The target is a DUF1579 domain-containing protein from a Pseudomonadota bacterium, possibly just one domain of it. Its binding site is a broad surface of strands carrying aromatic and aliphatic side chains, bordered by loops rich in polar and charged residues.

Target sequence: MRYLPTVLFGLTLSFAAHADATGTWKGYGEWAFQGSGVPCEMTMRYDESEAELKRLGGFFECGIVALHSDPLTWAKKDGALFLGDDASGTISENGFASREDYGDGVHIETKFNREGPVADYEERWINEKNVEIYKISGRLKLEGLRERP

Starting minibinder, 80 residues: MKYFPKDDPDSGYLEIRRLTPENRAFLERALNSPTNRISLEEFLDVIGVPTGDEPLDESILFRVGLDEDGQFVVRPAPAQ

This is the structural model for those sequences.
């Protein structure tokens, strides 16, 4: 079946050519507290352009807790991420690592390491004493790829 | 003031669903306490996450509140 392999190969190449974080990413992971953890169902939504990385939102269901992440927009400049004038991470074709202030001395460190339609996600919450409050980590898959018309 | 709406500038929050009556009563007492804070150990007990015998870091605190639907929410709070 020569044309079936060719068509599948072409479709596979189309999906592999998606080179940024744009889309809805769903998967499973763990919410960890100093060695104990809770299984999570995880959803993250991003919209990435040449100039910006936008987190549209996040929602993790971890046992009886639902974790909500608000929208946030970073500027992209020469492989760096910025919140205003503050350098707050790095970004490449392989994903990003970011830092954001939550408030009350708490900050969040995020890593999104992408390989095509699959990504390893990590989110660490750290207090003002530099103590990790908790960590959320998981493996996400791009849901329902949408090619731009 | 003990309410954490989605529009709060300190955005992001942990919504606690299904609570036992004992845990609900505990969170109600915490909500009405002068500090409205709970420790990491107390939080893990409420959500059913087992802990070991080692003491947890006391600098990890959560502030207790309610969302607009009356659900308990928590947010990390500053170490003292």
């Amino acid at each position: 079946m020569r044309y079936l392999p060719t068509v599948l190969f072409g479709l596979t190449l189309s999906f592999a050519a998606h080179a940024d974080a744009t889309g809805t990413w769903k998967g499973y992971g763990e919410w960890a507290f100093q060695g104990s953890g809770v299984p999570c169902e995880m959803t993250m939504r991003y919209d990435e352009s040449e100039a910006e990385l936008k987190r549209l939102g996040g929602f993790f269901e971890c046992g009886i807790v639902a974790l909500h992440s608000d929208p946030l927009t970073w500027a992209k400049k020469d492989g760096a991420l910025f919140l205003g004038d503050d350098a707050s991470g790095t970004i490449s074709e392989n994903g990003f690592a970011s830092r954001e202030d939550y408030g009350d001395g708490v900050h969040i460190e995020t890593k999104f390491n992408r390989e095509g339609p699959v990504a390893d996600y990590e989110e660490r919450w750290i207090n003002e004493k530099n103590v990790e409050i908790y960590k959320i980590s998981g493996r996400l898959k791009l849901e329902g790829l949408r090619e731009r018309p | 003031m003990k309410y954490f709406p989605k529009d709060d500038p300190d955005s992001g929050y942990l919504e606690i669903r299904r609570l036992t009556p004992e845990n609900r009563a505990f969170l109600e007492r915490a909500l009405n306490s002068p500090t409205n804070r709970i420790s990491l150990e107390e939080f893990l007990d409420v959500i059913g996450v087992p802990t070991g015998d080692e003491p947890l870091d006391e600098s990890i605190l959560f502030r207790v509140g309610l969302d607009e639907d009356g659900q308990f929410v928590v947010r990390p709070a500053p170490a003292q």

All structures and binding effects described here came from model predictions, and none was measured in an experiment.

In the starting design, the binder's first strand paired with the target's backbone between Ile64 and His68. Its second helix rested on the target's Trp31 and Phe33, while a later loop and two strands covered the target's Tyr102, Trp125, Val131 and Ile133. Each variant was built on the baseline, the best design up to that point, and compared with it.

The first variant put tryptophan in place of Gln80, the binder's terminal residue, which only grazed the target's Lys129. This was predicted to be neutral, and the baseline stood. The tryptophan found no lasting partner, probably because the chain end lay at the edge of the interface.

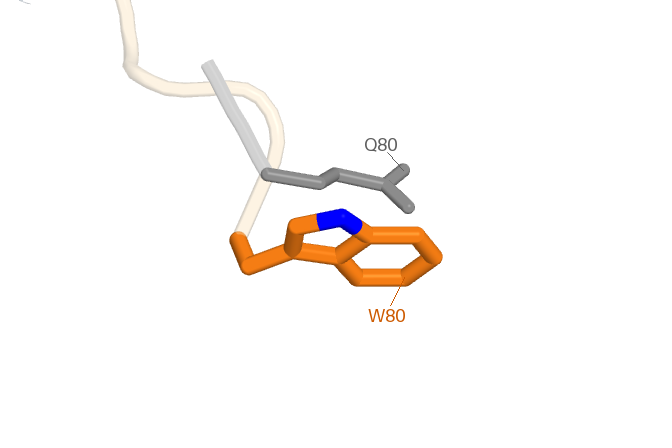
Tryptophan in place of Gln80, with the old side chain gray, the new one orange, and no target residue (blue in the close-ups) near enough to draw. Throughout, dashed lines are the polar contacts of just the one model drawn; only those that persist from model to model count as bonds in the text.

Leucines then went in place of Arg75 and Pro76 in the binder's fourth strand. Both originals lay against the target's Tyr102, and the proline also met Trp125 and Ile133. The pair was predicted to be deleterious and was dropped. Leu75 hardly reached Tyr102, Leu76 lost Ile133, and contacts with the target's Asn127, Val131 and Tyr134 disappeared elsewhere. Proline's compact, rigid ring may have helped seat this strand, though neither change was tested alone.

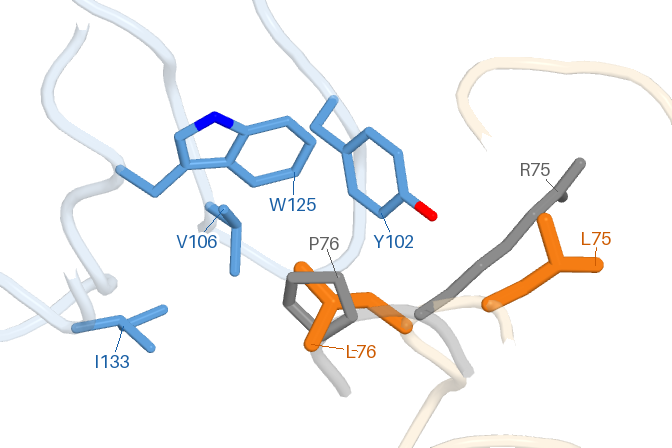
Leucines in place of Arg75 and Pro76, with the target's Tyr102, Val106, Trp125 and Ile133.

Next came aspartate in place of Leu19, a loop residue that brushed the target's Ile64, and histidine in place of Phe43, which sat in the second helix against the target's Trp31 and Phe33. The predicted effect was strongly deleterious, and the variant was discarded. The binder could no longer be placed reliably on the target. A more polar ring likely suited the aromatic patch poorly, but the new charge at position 19 could also have been responsible.

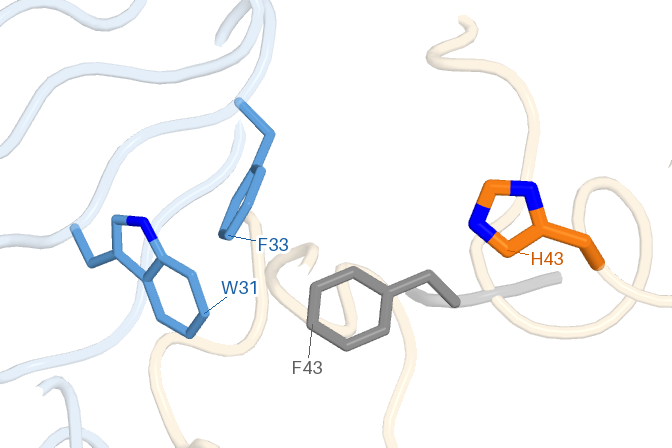
Histidine in place of Phe43, overlaid on the baseline's pose, with the target's Trp31 and Phe33.

Histidine was also tried in place of Ile60, a loop residue nestled against the target's Val131 and Ile133. It was predicted to be deleterious, so isoleucine stayed. His60 retained only Ile133, the binder's Phe62 lost that same partner, and its Ser59 lost a backbone hydrogen bond to the target's Asn127. A flat, polar ring seemed a poor match for this aliphatic surface.

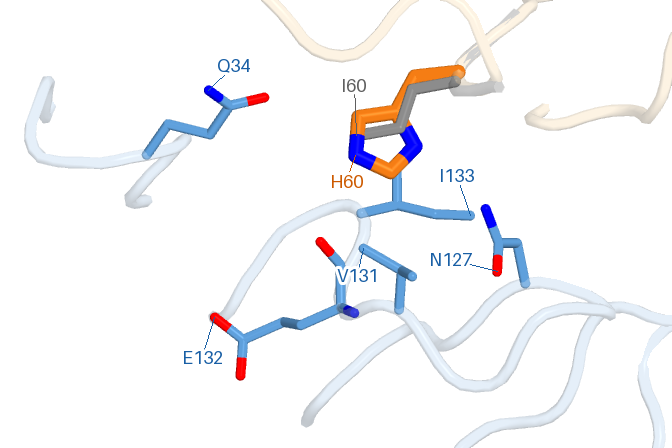
Histidine in place of Ile60, with target residues including Asn127, Val131 and Ile133.

Another variant had leucine in place of Ile47, which reached from the second helix to the target's Trp31, Phe33, Ile64 and Val65. The prediction was neutral, and the baseline was unchanged. Leucine kept all of these but Val65, while backbone hydrogen bonds to the target's Asp70 and Asn127 were lost elsewhere. A nonpolar side chain of the same size apparently sufficed.

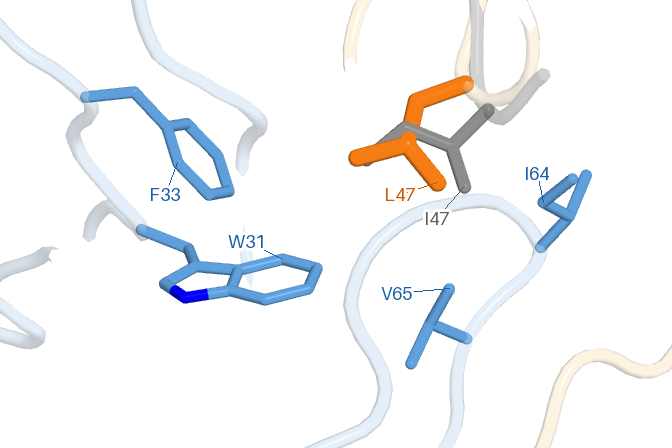
Leucine in place of Ile47, with the target's Trp31, Phe33, Ile64 and Val65.

Valine was placed in the position of Tyr13, just before the first strand, where the tyrosine leaned on the target's His68 and shared a backbone hydrogen bond with it. This change was predicted to be beneficial and entered the baseline. Val13 only skimmed the target's Ala66, Leu67 and His68. The binder's Gly12 also lost its hydrogen bonds to Asp70 and Tyr102, and its Ile47 slipped off Trp31. The contacts did not explain the gain, although valine's preference for an extended backbone might have helped.

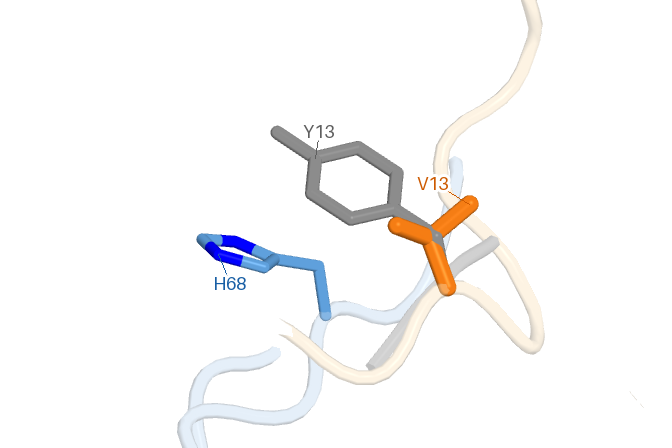
Valine in place of Tyr13, with the target's His68.

The following variant carried aspartate in place of Ser59, a loop residue hydrogen-bonded to the target's Asn127 through both backbone and side chain. It was predicted to be strongly deleterious and was set aside. No dependable binding pose emerged, leaving no new contacts to inspect. One possibility was that this baseline could not accommodate a charge where the neutral hydroxyl had been.

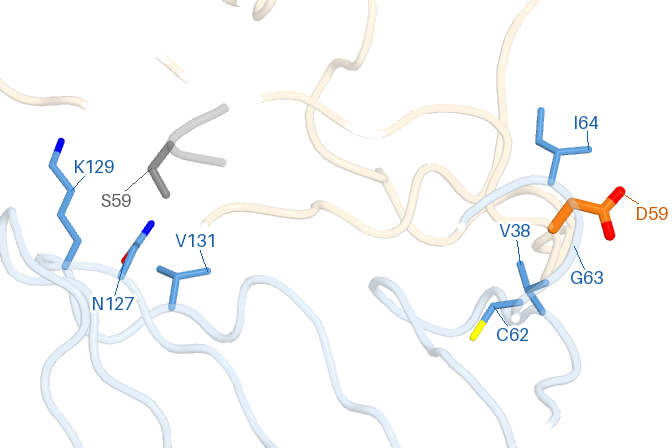
Aspartate in place of Ser59, overlaid on the baseline's pose, with target residues including Asn127, Lys129 and Val131.

Three changes were then combined: asparagine in place of Arg18, glutamate in place of Leu44, and valine in place of Ile60. On the target, Arg18 had touched Ile64 and hydrogen-bonded to the Gly63 backbone, Leu44 had rested on Phe33, and Ile60 on Val131 and Ile133. Together they were predicted to be deleterious, and none was kept. Asn18 and Glu44 made only glancing contacts, and Val60 held Ile133 alone. A carboxylate beside the target's Phe33 was a plausible cause, but it was not isolated.

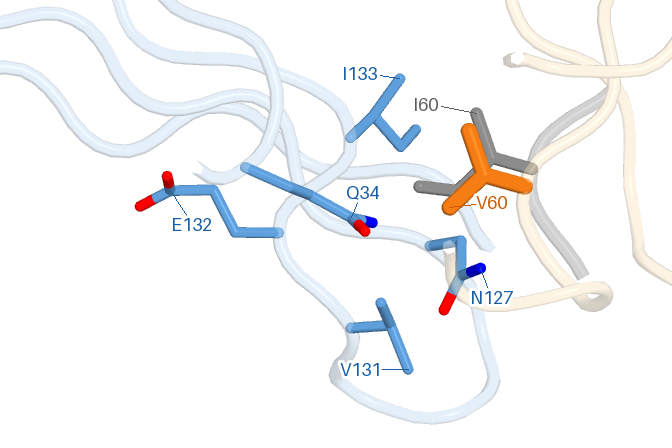
Valine in place of Ile60, with target residues including Gln34, Val131 and Ile133.

Arginine went in place of Glu54, a loop residue with no persistent target contact. The charge reversal was predicted to be neutral and was not adopted. Arg54 hydrogen-bonded to the target's Ser36 and the backbone of Gln34. Such bonds, if exposed, may do little more than replace bonds to water.

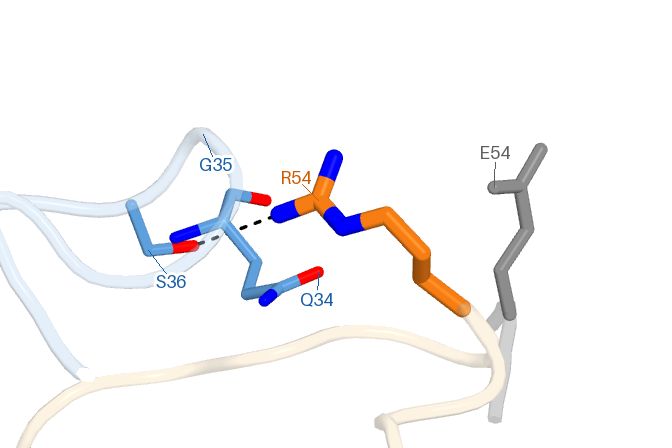
Arginine in place of Glu54, with the target's Gln34, Gly35 and Ser36.

Valine in place of Ile60, the residue lying on the target's Val131 and Ile133, was next tested by itself. Its predicted effect was neutral, leaving the baseline as it was. Val60 again touched only Ile133, and the binder's Asp57 gained a backbone hydrogen bond to the target's Gln34. Since histidine had also lost Val131, aliphatic character seemed to matter more than that contact. The result also pointed to positions 18 or 44 as the likelier trouble in the earlier triple change.

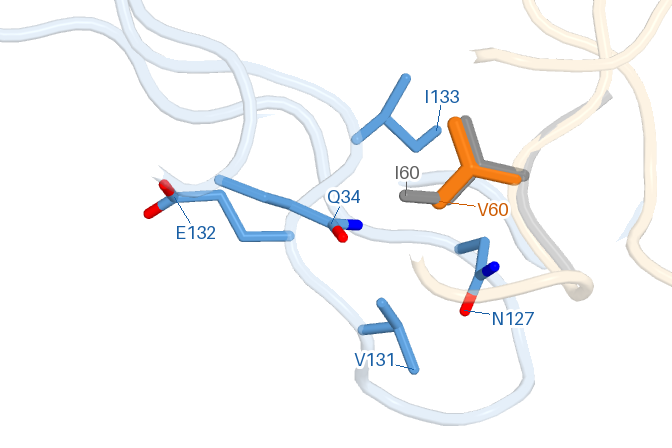
Valine alone in place of Ile60, with target residues including Val131 and Ile133.

Methionine was introduced in place of Gly12, a loop residue in faint contact with the target's His68, Tyr102 and Trp125. The model predicted this to be deleterious, and glycine remained. Yet Met12 lay against the target's Leu67, His68, Ser69 and Trp125 and formed a backbone hydrogen bond to Tyr102, while the binder's Val13 paired with His68. These added contacts did not account for the outcome. Perhaps the loop needed glycine's backbone freedom.

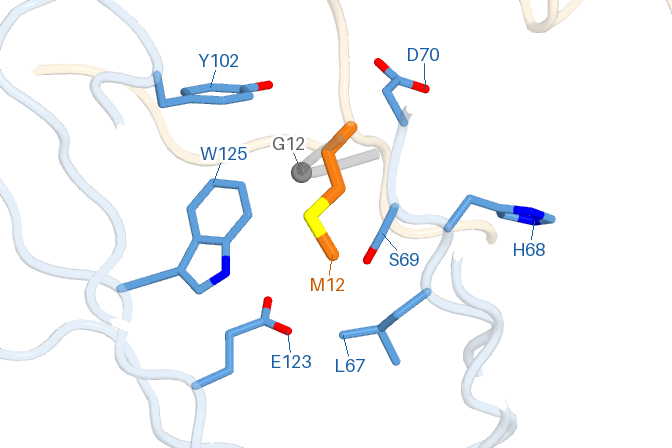
Methionine in place of Gly12, with target residues including Leu67, His68, Ser69, Tyr102 and Trp125.

Two separate loops were then altered, with histidine in place of Ser11 and arginine in place of Pro78. The serine had touched the target's Asp70 and made a backbone hydrogen bond to it, and the proline had rested on the target's Asp104. This combination was predicted to be beneficial and became the baseline. His11 made a backbone hydrogen bond to the target's Tyr102. Arg78 engaged Asp104 through a salt bridge and backbone hydrogen bonds, and also touched the target's Glu128. Elsewhere, the binder's Arg37 formed a salt bridge with Asp104, and its Pro76 reached the target's Val106 and Tyr134. Arginine offered both a positive charge and the backbone NH that proline lacks, a likely advantage at this acidic loop, though the credit could not be divided between the changes.

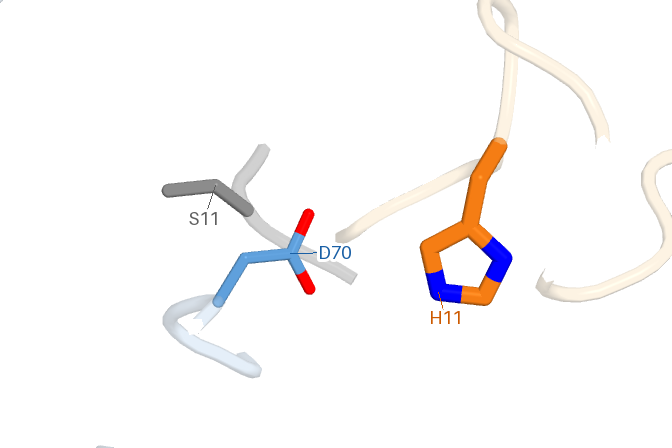
Histidine in place of Ser11, with the earlier binder overlaid on the new pose and the target's Asp70.

The next variant had arginine in place of Asp10, a loop residue without a stable partner, and isoleucine in place of Leu14, which met the target's Trp31, Leu67 and Tyr134 from the first strand. Predicted to be neutral, the pair was not retained. Arg10 lay on the target's His68 and made a backbone hydrogen bond to Asp70, and neighboring His11 gained the target's Arg55, Ser69 and Trp125. Ile14 traded Tyr134 for Val65, and the binder's Pro76 also lost Tyr134. Gains and losses may have cancelled.

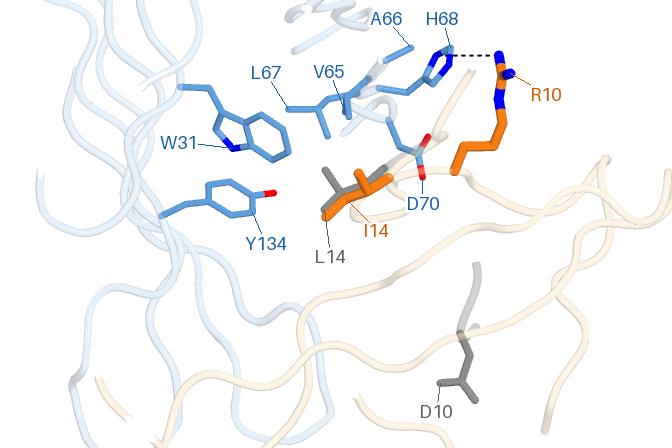
Arginine in place of Asp10 and isoleucine in place of Leu14, with target residues including Trp31, Val65, Leu67, His68, Asp70 and Tyr134.

Those same two changes were repeated together with aspartate in place of Ser59, the hydrogen-bonding partner of the target's Asn127. This variant was predicted to be neutral, so the baseline held. Arg10 and Ile14 made the same contacts as before. Asp59 kept the backbone bond to Asn127 and formed a salt bridge with the target's Lys129, although the binder's Arg37, Asp57 and Pro76 each lost a contact. Aspartate's earlier penalty thus appeared to depend on context, and a better-anchored binder may have been able to absorb it.

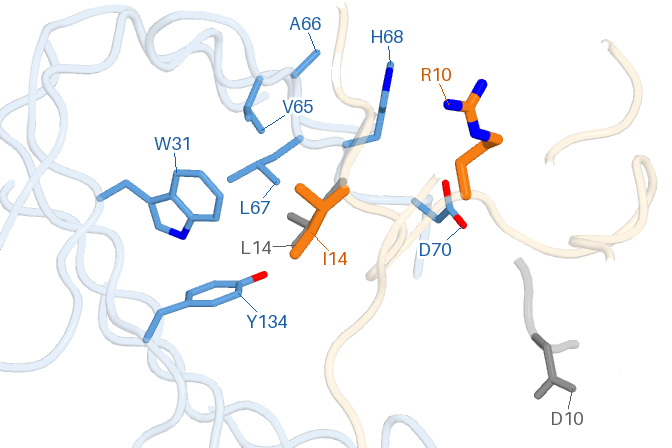
Arginine in place of Asp10 and isoleucine in place of Leu14 in the variant bearing Asp59, with target residues including Trp31, Leu67, His68 and Asp70.

Threonine in place of Ile16 was paired with histidine in place of Val49. The isoleucine, in the first strand, had rested on the target's Ile64, and the valine, in a loop, on the target's Val38. The outcome was predicted to be deleterious, and both were left behind. His49 spread across the target's Ser36, Gly37 and Val38 and hydrogen-bonded to the Ser36 backbone. Thr16, however, had no consistent contact, and the binder's Arg17 lost its backbone pairing with Ile64. A smaller, polar residue may have loosened the strand, but histidine could have contributed too.

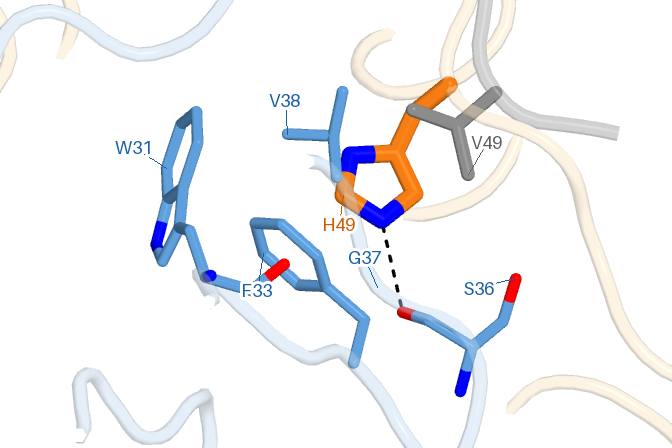
Histidine in place of Val49, with target residues including Ser36, Gly37 and Val38.

A further variant combined arginine in place of Asp10, phenylalanine in place of Ile16, and aspartate in place of Arg18. Asp10 had no regular partner, while the other two both touched the target's Ile64. The set was predicted to be beneficial and was carried forward. Phe16 settled on the target's Val65, and Asp18 scarcely met Ile64. Arg10 again engaged the target's His68 and Asp70, with His11 reaching Arg55, Ser69 and Trp125. The large nonpolar ring plausibly suited the strand surface, and replacing Asp10 removed a like charge near Asp70, but no change could be credited alone.

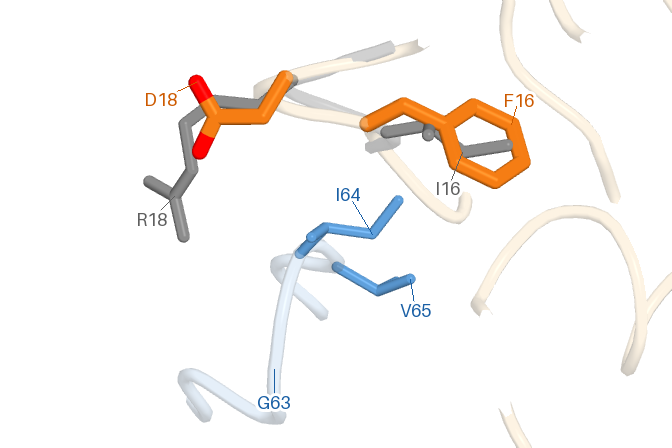
Phenylalanine in place of Ile16 and aspartate in place of Arg18, with the target's Gly63, Ile64 and Val65.

Asparagine in place of Arg10, valine in place of His11, and proline in place of Arg78 were then tested together. On the target, Arg10 had held His68 and Asp70, His11 had contacted Arg55, Ser69, Asp70, Tyr102 and Trp125, and Arg78 had formed salt bridges with Asp104 and Glu128. The prediction was strongly deleterious, and the baseline was kept. Asn10 lost steady contact, Val11 merely grazed Tyr102, and Pro78 only rested against Asp104. Stripping polar anchors from both loops at once was the likely cause.

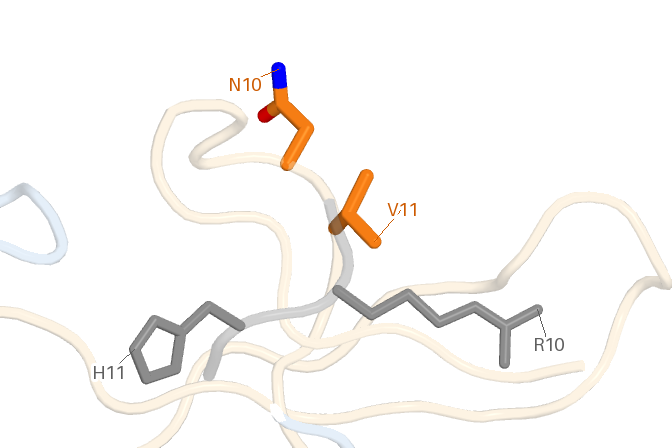
Asparagine in place of Arg10 and valine in place of His11, with the earlier binder overlaid on the new pose and no target residue near enough to draw.

The best design overall therefore carried Arg10, His11, Val13, Phe16, Asp18 and Arg78. It was predicted to bind far better than the starting design, with a confidently modelled interface.

Final sequence: MKYFPKDDPRHGVLEFRDLTPENRAFLERALNSPTNRISLEEFLDVIGVPTGDEPLDESILFRVGLDEDGQFVVRPARAQ

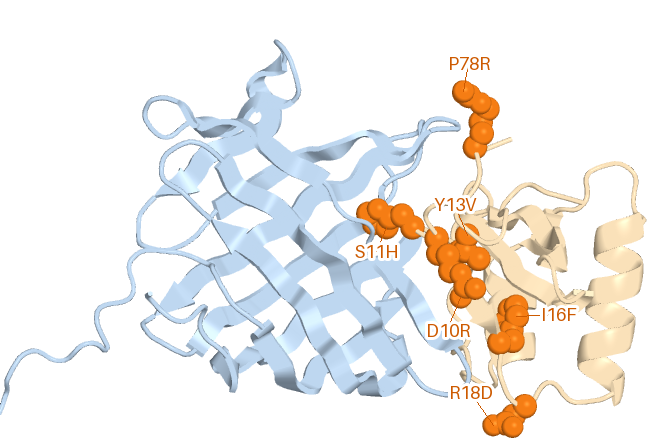
The whole final complex, with the target pale blue, the binder pale orange, and side chains that differ from the start as orange spheres.

Taken together, the predictions favored a nonpolar center held between polar anchors. In the center, the binder's first strand paired with the target's backbone at Ile64 and Ala66, presenting an aliphatic residue at position 14 and phenylalanine at 16. Phe43, Leu44 and an isoleucine or leucine at 47 covered the patch around the target's Trp31 and Phe33. Isoleucine or valine at 60 and proline at 76 suited the surface around the target's Ile133.

At the edges, the favored design had Arg10 and His11 beside the target's His68 and Asp70, and Arg78 facing the acidic Asp104 and Glu128, although these residues were only tested in combinations. Glycine was preferred over methionine at 12, valine over tyrosine at 13, and serine was the safer choice at 59. The predictions argued against histidine at 60 and, less certainly, against polar replacements at 16, 43 and 44. Extra contacts alone, as at positions 12 and 54, brought no predicted benefit.